Reshaping a Minibinder for PhnB

The target is the PhnB protein from Bacteroidota, or possibly one domain of it: MKLVPYLHFQGNCEEALNFYKDILNGKVEIVSRYDNPNMNAPEDYKNKVLHGVIYFGDNSIMASDSFPGQQLKYGDSVSLSISIDGEAEATRVFNALSKGGNVLMPLEKQFWGDFFGHFVDRFGTRWMINGTA

The starting design is an 84-residue minibinder: MRELAEKAIRIARELAAKGEAPFVFRALEDVEFMLEKGDLELALNYFKYIIEDSEEYKEAEKEYPEIAKEFEEAVAELERALSQ

Modelled complex:
């Protein structure tokens, strides 16, 4: 049994996946786009992502652009948490992923010894970074 | 006719779960939205030309041919209903 997060975007999925790939040293696979004529997608949506995947470390995250006209509501009840060895790498990842977003808790040493921070990135994804000693 | 599309969705979900086909699951989310909007013609197109033509569906069909046959029969029934 595996758990795989599935992220939904409203037209910037590929930009988001490439952003994550560069920061997390991952690989992106775009499986399918909205370019099949039988999807009846608008011309400006044909290059958008129907299904894609980012791989990094032993993880995968699937993602897509929602169907044209479908509205998304971004809640605050789910966050993606990454544990990273060491303060330096945790700081690099935190600063890079949070750039252009909204920092909810800056990355700081906590009473239990780890570095912890929480933010919403520029694409609306909620993240927690835990930097272990 | 909506019921026919819902039946096809349920069978496709079973096939996708057994065949470990995340693309099929993703395509079915679009079909669900189309059903909410009443666009059964576009839902049919997705079944026939997006789902059935996908590599993941074809691999799942090899492993679970009886389920795939049930799905294709449900799609054919929907297509006949929409042609009237």
């Amino acid at each position: 049994m595996k758990l795989v997060p599935y992220l939904h975007f409203q037209g910037n999925c590929e930009e988001a996946l490439n952003f994550y790939k560069d920061i997390l040293n991952g690989k992106v696979e775009i499986v399918s786009r909205y370019d099949n004529p039988n999807m009846n997608a608008p011309e400006d949506y044909k290059n958008k992502v129907l299904h894609g995947v980012i791989y990094f470390g032993d993880n995968s995250i699937m993602a897509s652009d929602s169907f044209p006209g479908q509205q998304l509501k971004y809640g605050d009840s789910v966050s993606l948490s990454i544990s990273i060895d060491g303060e330096a790498e945790a700081t690099r990842v935190f600063n890079a992923l949070s750039k252009g977003g909204n920092v909810l808790m800056p990355l700081e040493k906590q009473f239990w010894g780890d570095f912890f921070g929480h933010f919403v990135d520029r694409f609306g994804t909620r993240w927690m970074i835990n930097g272990t000693a | 006719m909506r019921e026919l599309a819902e039946k096809a969705i349920r069978i496709a979900r079973e096939l996708a779960a057994k065949g470990e086909a995340p693309f099929v699951f993703r395509a079915l989310e679009d079909v669900e939205f189309m059903l909410e909007k009443g666009d059964l013609e576009l839902a049919l197109n997705y079944f026939k030309y997006i789902i059935e033509d996908s590599e993941e569906y074809k691999e799942a069909e090899k492993e679970y041919p009886e389920i795939a046959k049930e799905f294709e029969e449900a799609v054919a029934e929907l297509e006949r209903a929409l042609s009237q």

The site combines target strands, which carry Ser32, Leu50, His51, Met62 and Ser64, with loop residues such as Tyr34, Asn36 and Phe67 and a helical stretch bearing Asn38 and Met39. The binder meets it with helices 2 and 3. All structures and binding changes here come from a computational model, not from observation. Every edit is to the binder, and each design is compared with its parent, the best design so far.

Problem: On helix 2, Arg26 touches target Tyr6, Leu50 and Ser64 and hydrogen-bonds to Tyr34, Ser64 and the backbone of Leu50 and Asp65. Binder Phe33 lies against target Phe67 and Gln70. What do R26K and F33L do?

Solution: They are predicted to weaken binding, so the parent stays. The model cannot place this design reliably. Lysine has fewer hydrogen-bond donors than arginine and leucine lacks a ring, so either edit could be responsible.

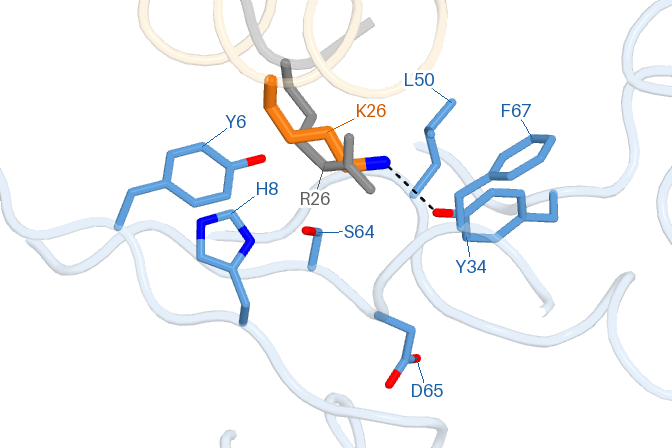
R26K is shown with the old side chain gray, the new one orange, and target residues including Tyr34, Ser64 and Asp65 blue. Each close-up shows one of several predicted models, with close polar atoms joined by dashes; the description keeps to bonds found in a majority of the models.

Problem: Binder Asp30 hydrogen-bonds to target Tyr34 and touches Phe67, while Tyr49 on helix 3 meets target Asn38. What follows from D30E and Y49I?

Solution: Binding is predicted to weaken greatly, and no dependable pose emerges. The longer glutamate may overshoot its partner, though its effect cannot be separated from the loss of the tyrosine.

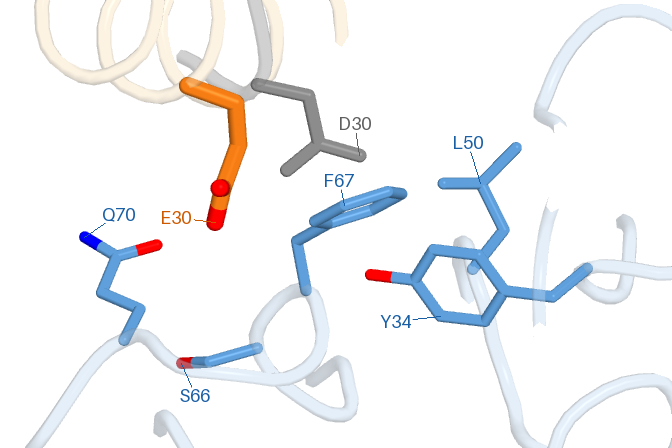
D30E is shown near target Tyr34 and Phe67.

Problem: Binder Phe33 and Met34 both rest on target Phe67, and the former also reaches Gln70. How does a design with F33Y and M34I fare?

Solution: It is predicted to strengthen binding and becomes the parent. The new residues keep the same partners, so the contacts do not explain the gain. A hydroxyl may suit the polar surroundings of target Gln70, or the less flexible isoleucine may give up less freedom on binding.

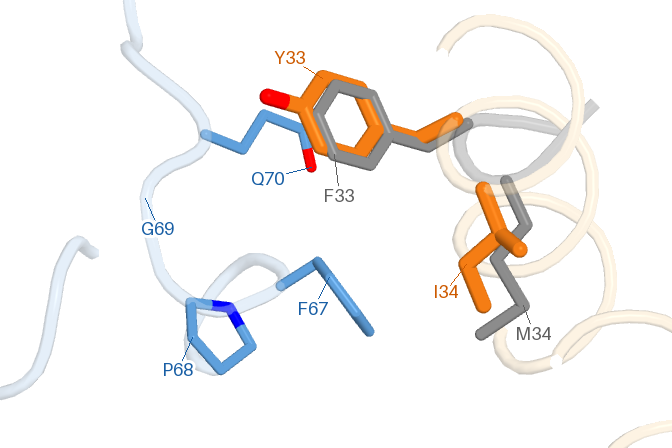
F33Y and M34I are shown beside target Phe67 and Gln70.

Problem: Binder Arg26 bonds to target Tyr34, Ser64 and nearby backbone, and Tyr33 covers target Phe67 and Gln70. On helix 3, Asn45 meets target Asn38, and Ile50 meets target Asn36 and Met39. What about R26K, Y33D, N45Q and I50V?

Solution: The set is predicted to weaken binding sharply and is dropped. Its placement is uncertain, but trading a ring for a short, charged aspartate beside target Phe67 is one plausible cost.

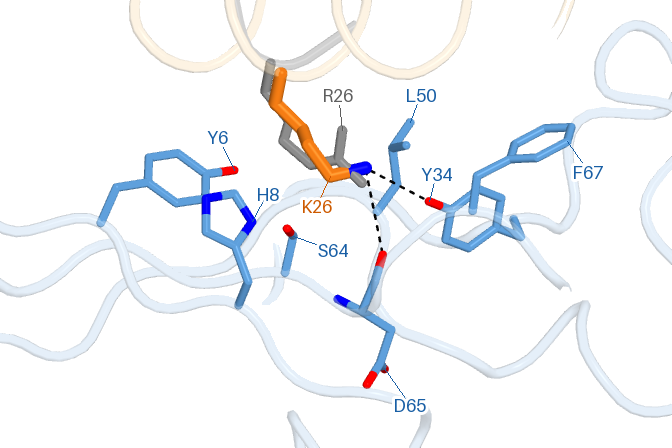
R26K is shown among target Tyr6, Tyr34 and Ser64.

Problem: Binder Arg26 donates hydrogen bonds around target Ser64. Binder Tyr33, Ile34 and Tyr46 surround target Phe67, with the last also touching Met39. What comes of R26E, Y33M, I34Q and Y46E?

Solution: Predicted binding weakens greatly, and the new contacts cannot be trusted. A charged glutamate cannot donate hydrogen bonds as arginine does, and the other edits probably strip nonpolar cover from target Phe67.

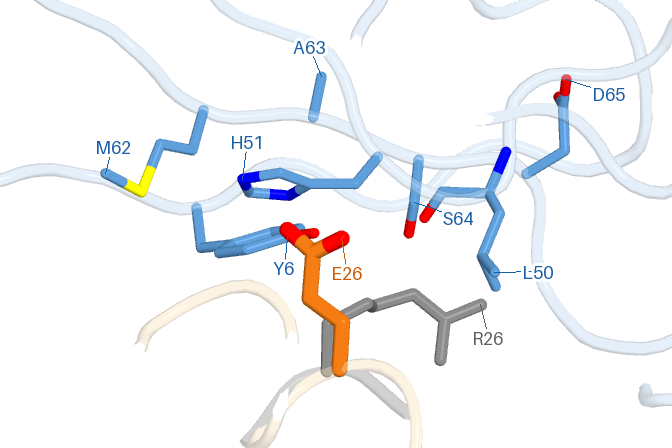
R26E, laid onto the parent's pose, is shown near target Leu50, Ser64 and Asp65.

Problem: Binder Tyr33 touches target Phe67 and Gln70, Asn45 and Tyr49 touch target Asn38, and Ile50 touches target Asn36 and Met39. What happens with Y33L, N45S, Y49Q and I50M?

Solution: This design is predicted to weaken binding severely. The model settles on no clear arrangement. Removing an aromatic ring from each helix may leave too little packing surface.

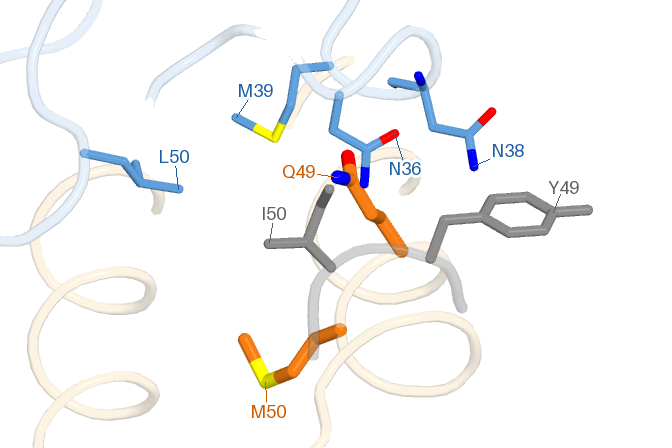
Y49Q and I50M are shown by target Asn36, Asn38 and Met39.

Problem: Phe23 on helix 2 lies over target Ser32, Leu50 and His51. Binder Ile34 meets target Phe67, and binder Ile50 meets target Asn36 and Met39. What do F23L, I34Y and I50L bring?

Solution: A large weakening of binding is predicted, with no reliable pose. The edits retain much of the nonpolar character but alter size or branching, which suggests a problem of shape.

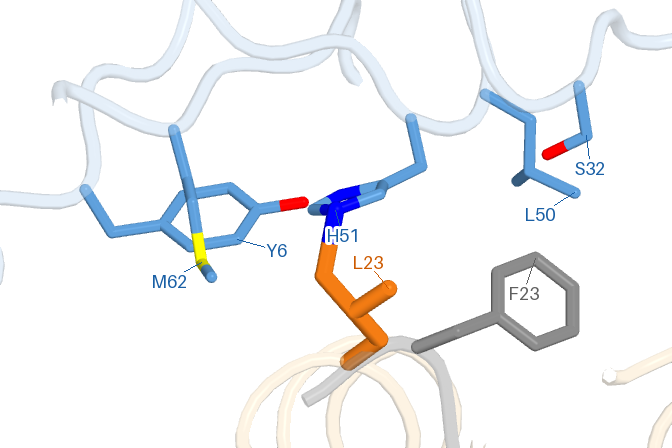
F23L is shown over target Ser32, Leu50 and His51.

Problem: Binder Phe23 covers target Ser32, Leu50 and His51, and binder Tyr49 leans on target Asn38. What if F23L is paired with Y49I?

Solution: The pair is predicted to weaken binding greatly. Where the binder sits is unclear, but shrinking both side chains may leave the interface underfilled.

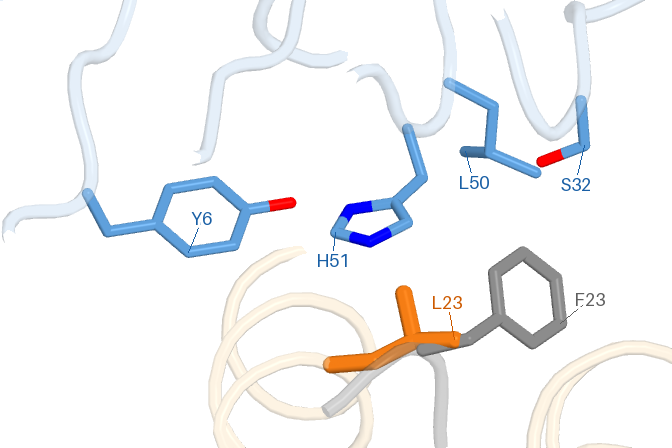
F23L is shown with target Tyr6, Ser32, Leu50 and His51.

Problem: With binder Phe23 still on the target strands and binder Tyr49 against target Asn38, how do F23L and Y49Q compare with the parent?

Solution: They too are predicted to weaken binding greatly, again without a trustworthy pose. Polar and nonpolar replacements at position 49 both fare badly here, so the shared F23L, the missing tyrosine, or both may be the cause.

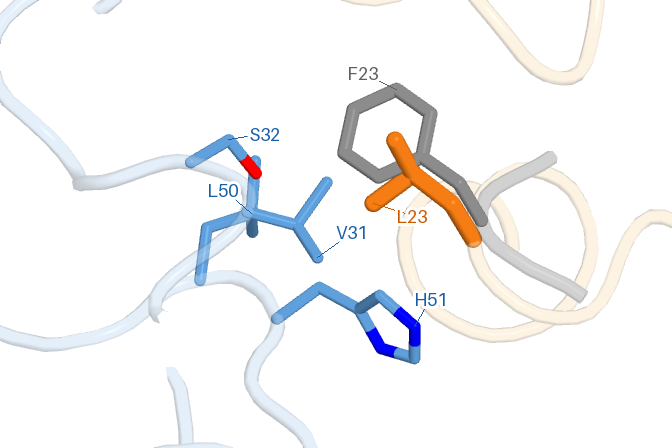
F23L is shown near target Val31, Ser32 and His51.

Problem: Binder Arg26 bonds to target Tyr34, Ser64 and nearby backbone, Ile34 touches target Phe67, and Tyr49 touches target Asn38. What results from R26P, I34F and Y49M?

Solution: Binding is predicted to weaken steeply, and the modelled complex is uncertain. Proline is a likely contributor, since it cannot replace arginine's hydrogen bonds and tends to disrupt helices.

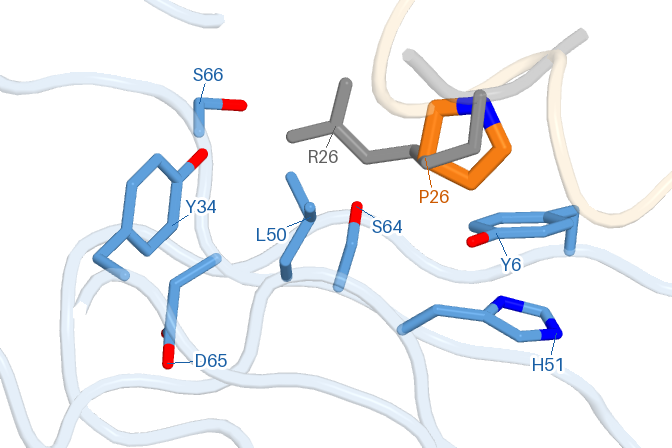
R26P is shown by target Tyr34, Ser64 and Asp65.

Problem: Binder Phe23 rests on target Ser32, Leu50 and His51, Arg26 makes its bonds around target Tyr34 and Ser64, and Tyr46 contacts target Met39 and Phe67. What is the effect of F23L, R26K and Y46W?

Solution: Together they are predicted to strengthen binding, and this design becomes the parent. Trp46 spans target Tyr34, Met39, Leu50 and Phe67 and hydrogen-bonds to the Met39 backbone. Leu23 meets target Val31 and His51, while Lys26 touches target Leu50 and Ser64 and bonds to Tyr34 and the Asp65 backbone.

Other binder residues adjust. Tyr49 leaves target Asn38 for Asn36 and a hydrogen bond to Ser32, Pro22 gains target His51, and Leu42 loses its packing against target Met39 and Phe67. F23L and R26K appear earlier only in rejected designs, so the large indole may be what makes these smaller residues workable, although no design tests Y46W alone.

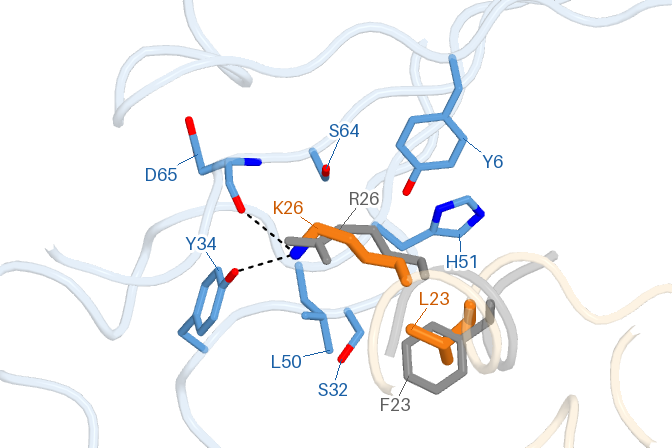
R26K and F23L are shown among target Tyr34, Leu50, His51 and Ser64.

Problem: Binder Leu23 touches target Val31 and His51, Tyr33 touches target Phe67 and Gln70, and Trp46 sits among target Tyr34, Met39, Leu50 and Phe67. What do the reversions L23F, Y33F and W46Y do?

Solution: They are predicted to weaken binding greatly. Phe23 meets target Leu50 and His51, and Phe33 adds target Gly69, but Tyr46 keeps only its packing with target Met39 and Phe67. Binder Tyr49 also loses its bond to target Ser32. The smaller reach at position 46 is a likely part of the cost.

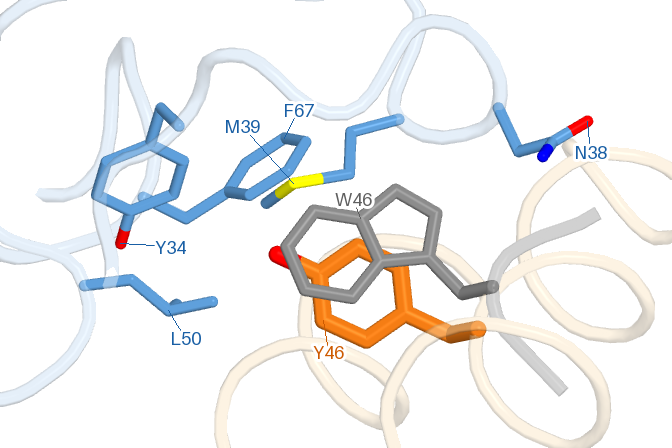
W46Y is shown among target Tyr34, Met39, Leu50 and Phe67.

Problem: Ala21, in a binder loop, has no lasting target contact. What if A21L joins L23F, Y33F and W46Y, which replace residues against target His51, Phe67 and Met39, respectively?

Solution: Predicted binding again weakens sharply. Leu21 finds no steady partner and the other contacts change as in the previous design, so the added nonpolar side chain apparently offers no rescue.

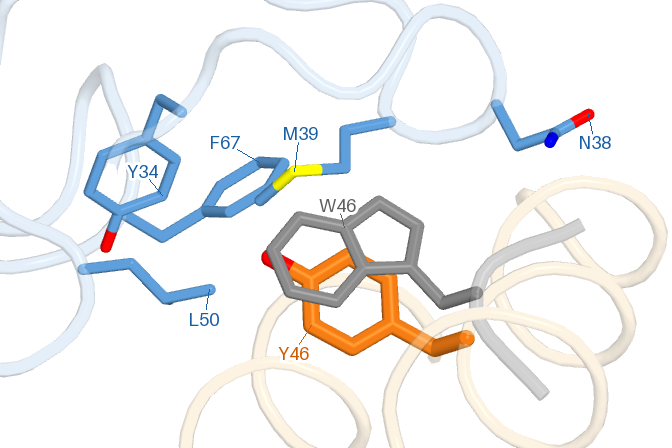
W46Y is shown near target Asn38, Met39 and Phe67.

Problem: Binder Asp30 bonds to target Tyr34 and touches Phe67. Binder Tyr49 bonds to target Ser32 and lies against Asn36, Met39 and Leu50. How do D30N and Y49I fare?

Solution: They are predicted to leave binding about unchanged, and the parent stays. Asn30 keeps the aspartate's contacts, Ile49 touches target Asn36, Asn38 and Met39, and binder Lys26 loses its hydrogen bonds to the target. The ring at position 49 seems dispensable here, unless D30N offsets its loss.

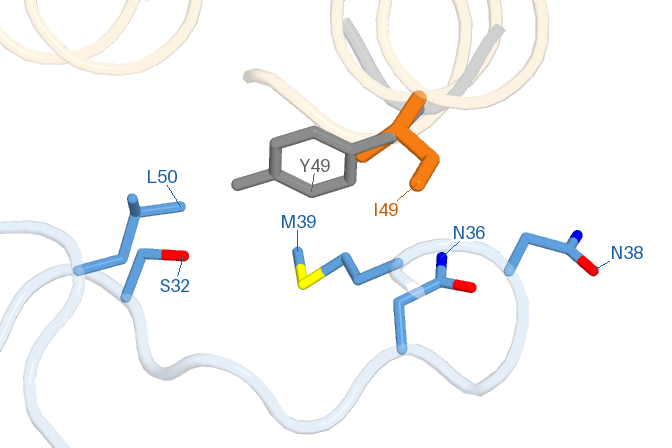
Y49I is shown beside target Ser32, Asn36 and Met39.

Problem: Binder Asp30 engages target Tyr34 and Phe67, whereas Gly19 on helix 1, Lys37 on helix 2 and Glu61 on helix 4 have no steady target partners. What comes of G19A, D30N, K37Q and E61K?

Solution: The combination is predicted to strengthen binding and is carried forward. Asn30 retains the bond to target Tyr34 and the contact with Phe67, binder Lys26 loses its bonds to the target, and the other new residues stay off the interface. These contacts leave the gain unexplained. Alanine may steady helix 1, or the altered charges may suit the target better.

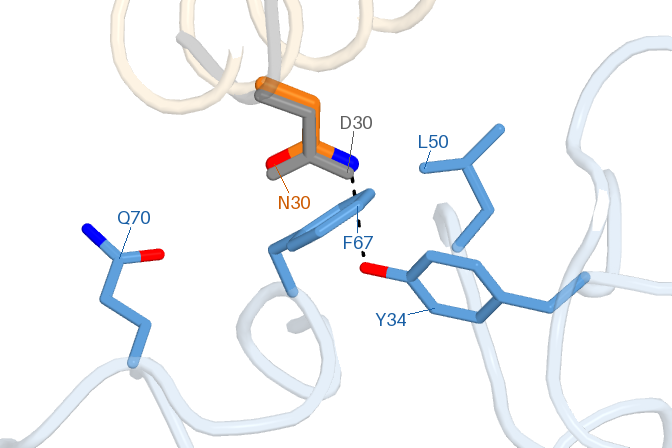
D30N is shown with target Tyr34 and Phe67.

Problem: Binder Pro22 sits against target His51 and Met62, and binder Tyr49 bonds to target Ser32 while touching Asn36, Met39 and Leu50. What about P22S and Y49K?

Solution: This pair is predicted to weaken binding greatly. Ser22 keeps only target Met62, and Lys49 keeps only target Asn36 and Met39. Reduced packing on the strands or a poorly accommodated charge could account for the loss.

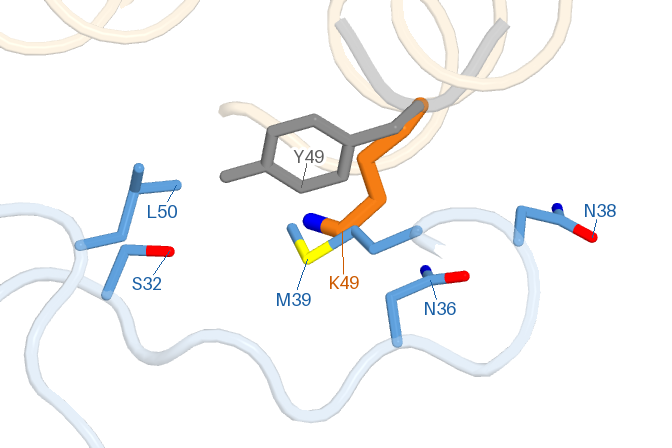
Y49K is shown near target Ser32, Asn36, Met39 and Leu50.

Problem: In this parent, Leu23 contacts target Ser32, Leu50 and His51, and Lys26 lies along target Leu50 and Ser64. What follows from L23I and K26Q?

Solution: Binding is predicted to weaken, so neither edit is kept. Ile23 meets target Val31 and His51, Gln26 meets target Tyr6 and Ser64, and binder Tyr49 loses its bond to target Ser32. Both edited positions let go of target Leu50, which may loosen the nonpolar packing.

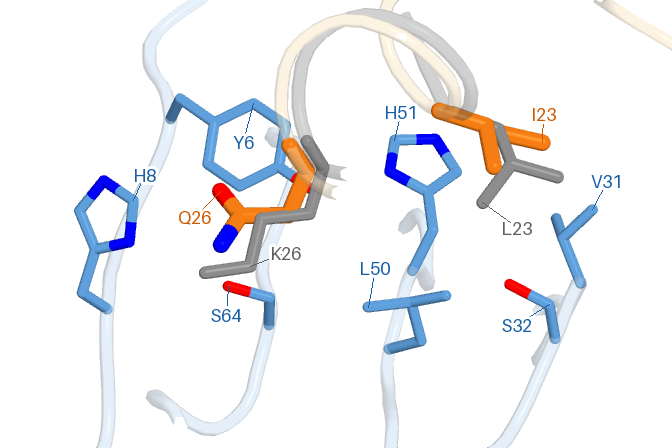
K26Q and L23I are shown among target Tyr6, Val31, Leu50 and Ser64.

Problem: Binder Asn30 bonds to target Tyr34 and touches Phe67, while Leu42 on helix 3 only grazes target Asn38, Met39, Asn40 and Phe67. What do N30Y and L42K do?

Solution: They are predicted to weaken binding severely, and the model offers no firm placement. Tyrosine may be too bulky for position 30, and lysine may bring a charge too near nonpolar target side chains.

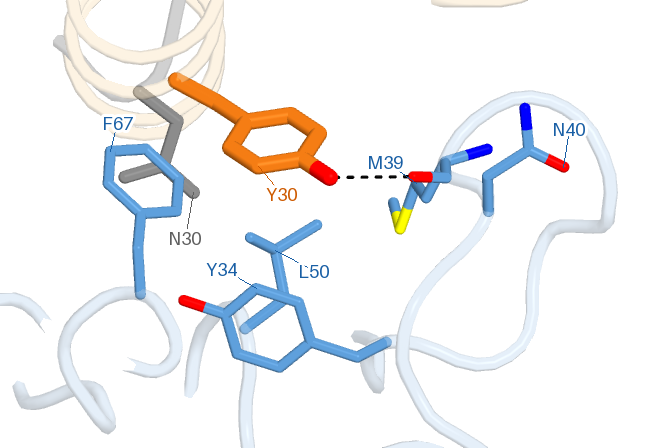
N30Y is shown by target Tyr34, Met39 and Phe67.

The best design overall carries G19A, F23L, R26K, D30N, F33Y, M34I, K37Q, Y46W and E61K. Its interface is modelled with confidence, and the edits together are predicted to strengthen binding greatly over the start.

Its sequence is: MRELAEKAIRIARELAAKAEAPLVFKALENVEYILEQGDLELALNWFKYIIEDSEEYKEAKKEYPEIAKEFEEAVAELERALSQ

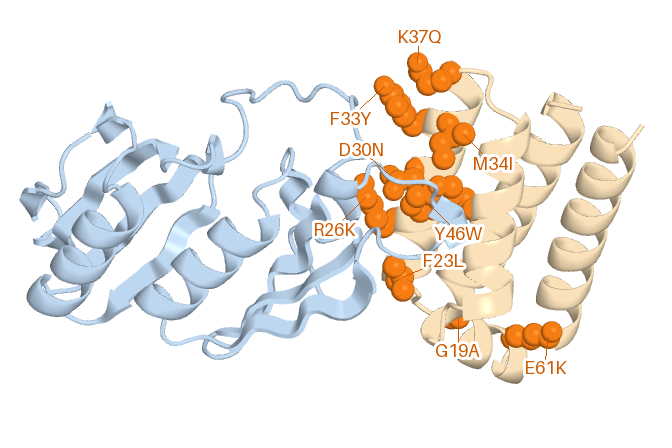
The final complex is shown with the target pale blue, the binder pale orange, and side chains that differ from the start as orange spheres.

The predictions favor a binder that covers target Met39, Leu50 and Phe67 and places hydrogen bonds around them. On helix 3, that means tryptophan at 46, broad enough to span this patch and able to bond to the target backbone. Binder Tyr49 adds packing and a bond to target Ser32, though isoleucine is tolerated there alongside Trp46 and Asn30. The polar binder residues Asn45 and Asp53 meet target Asn38 and Asn36, respectively.

On helix 2, the favored set has Pro22, Leu23 and the long chain of Lys26 lying on the target strands, with the leucine and lysine succeeding only in the company of Trp46. Position 30 suits a short hydrogen-bonding residue, asparagine or aspartate, facing target Tyr34. An aromatic at 33 and a compact nonpolar residue at 34 cover target Phe67.

Because the edits come in groups, the cautions are inferences. The predictions argue against longer side chains at binder position 30, glutamate or proline at 26, acidic replacements for the rings at 33 and 46, serine at 22 paired with lysine at 49, and giving up the tryptophan at 46.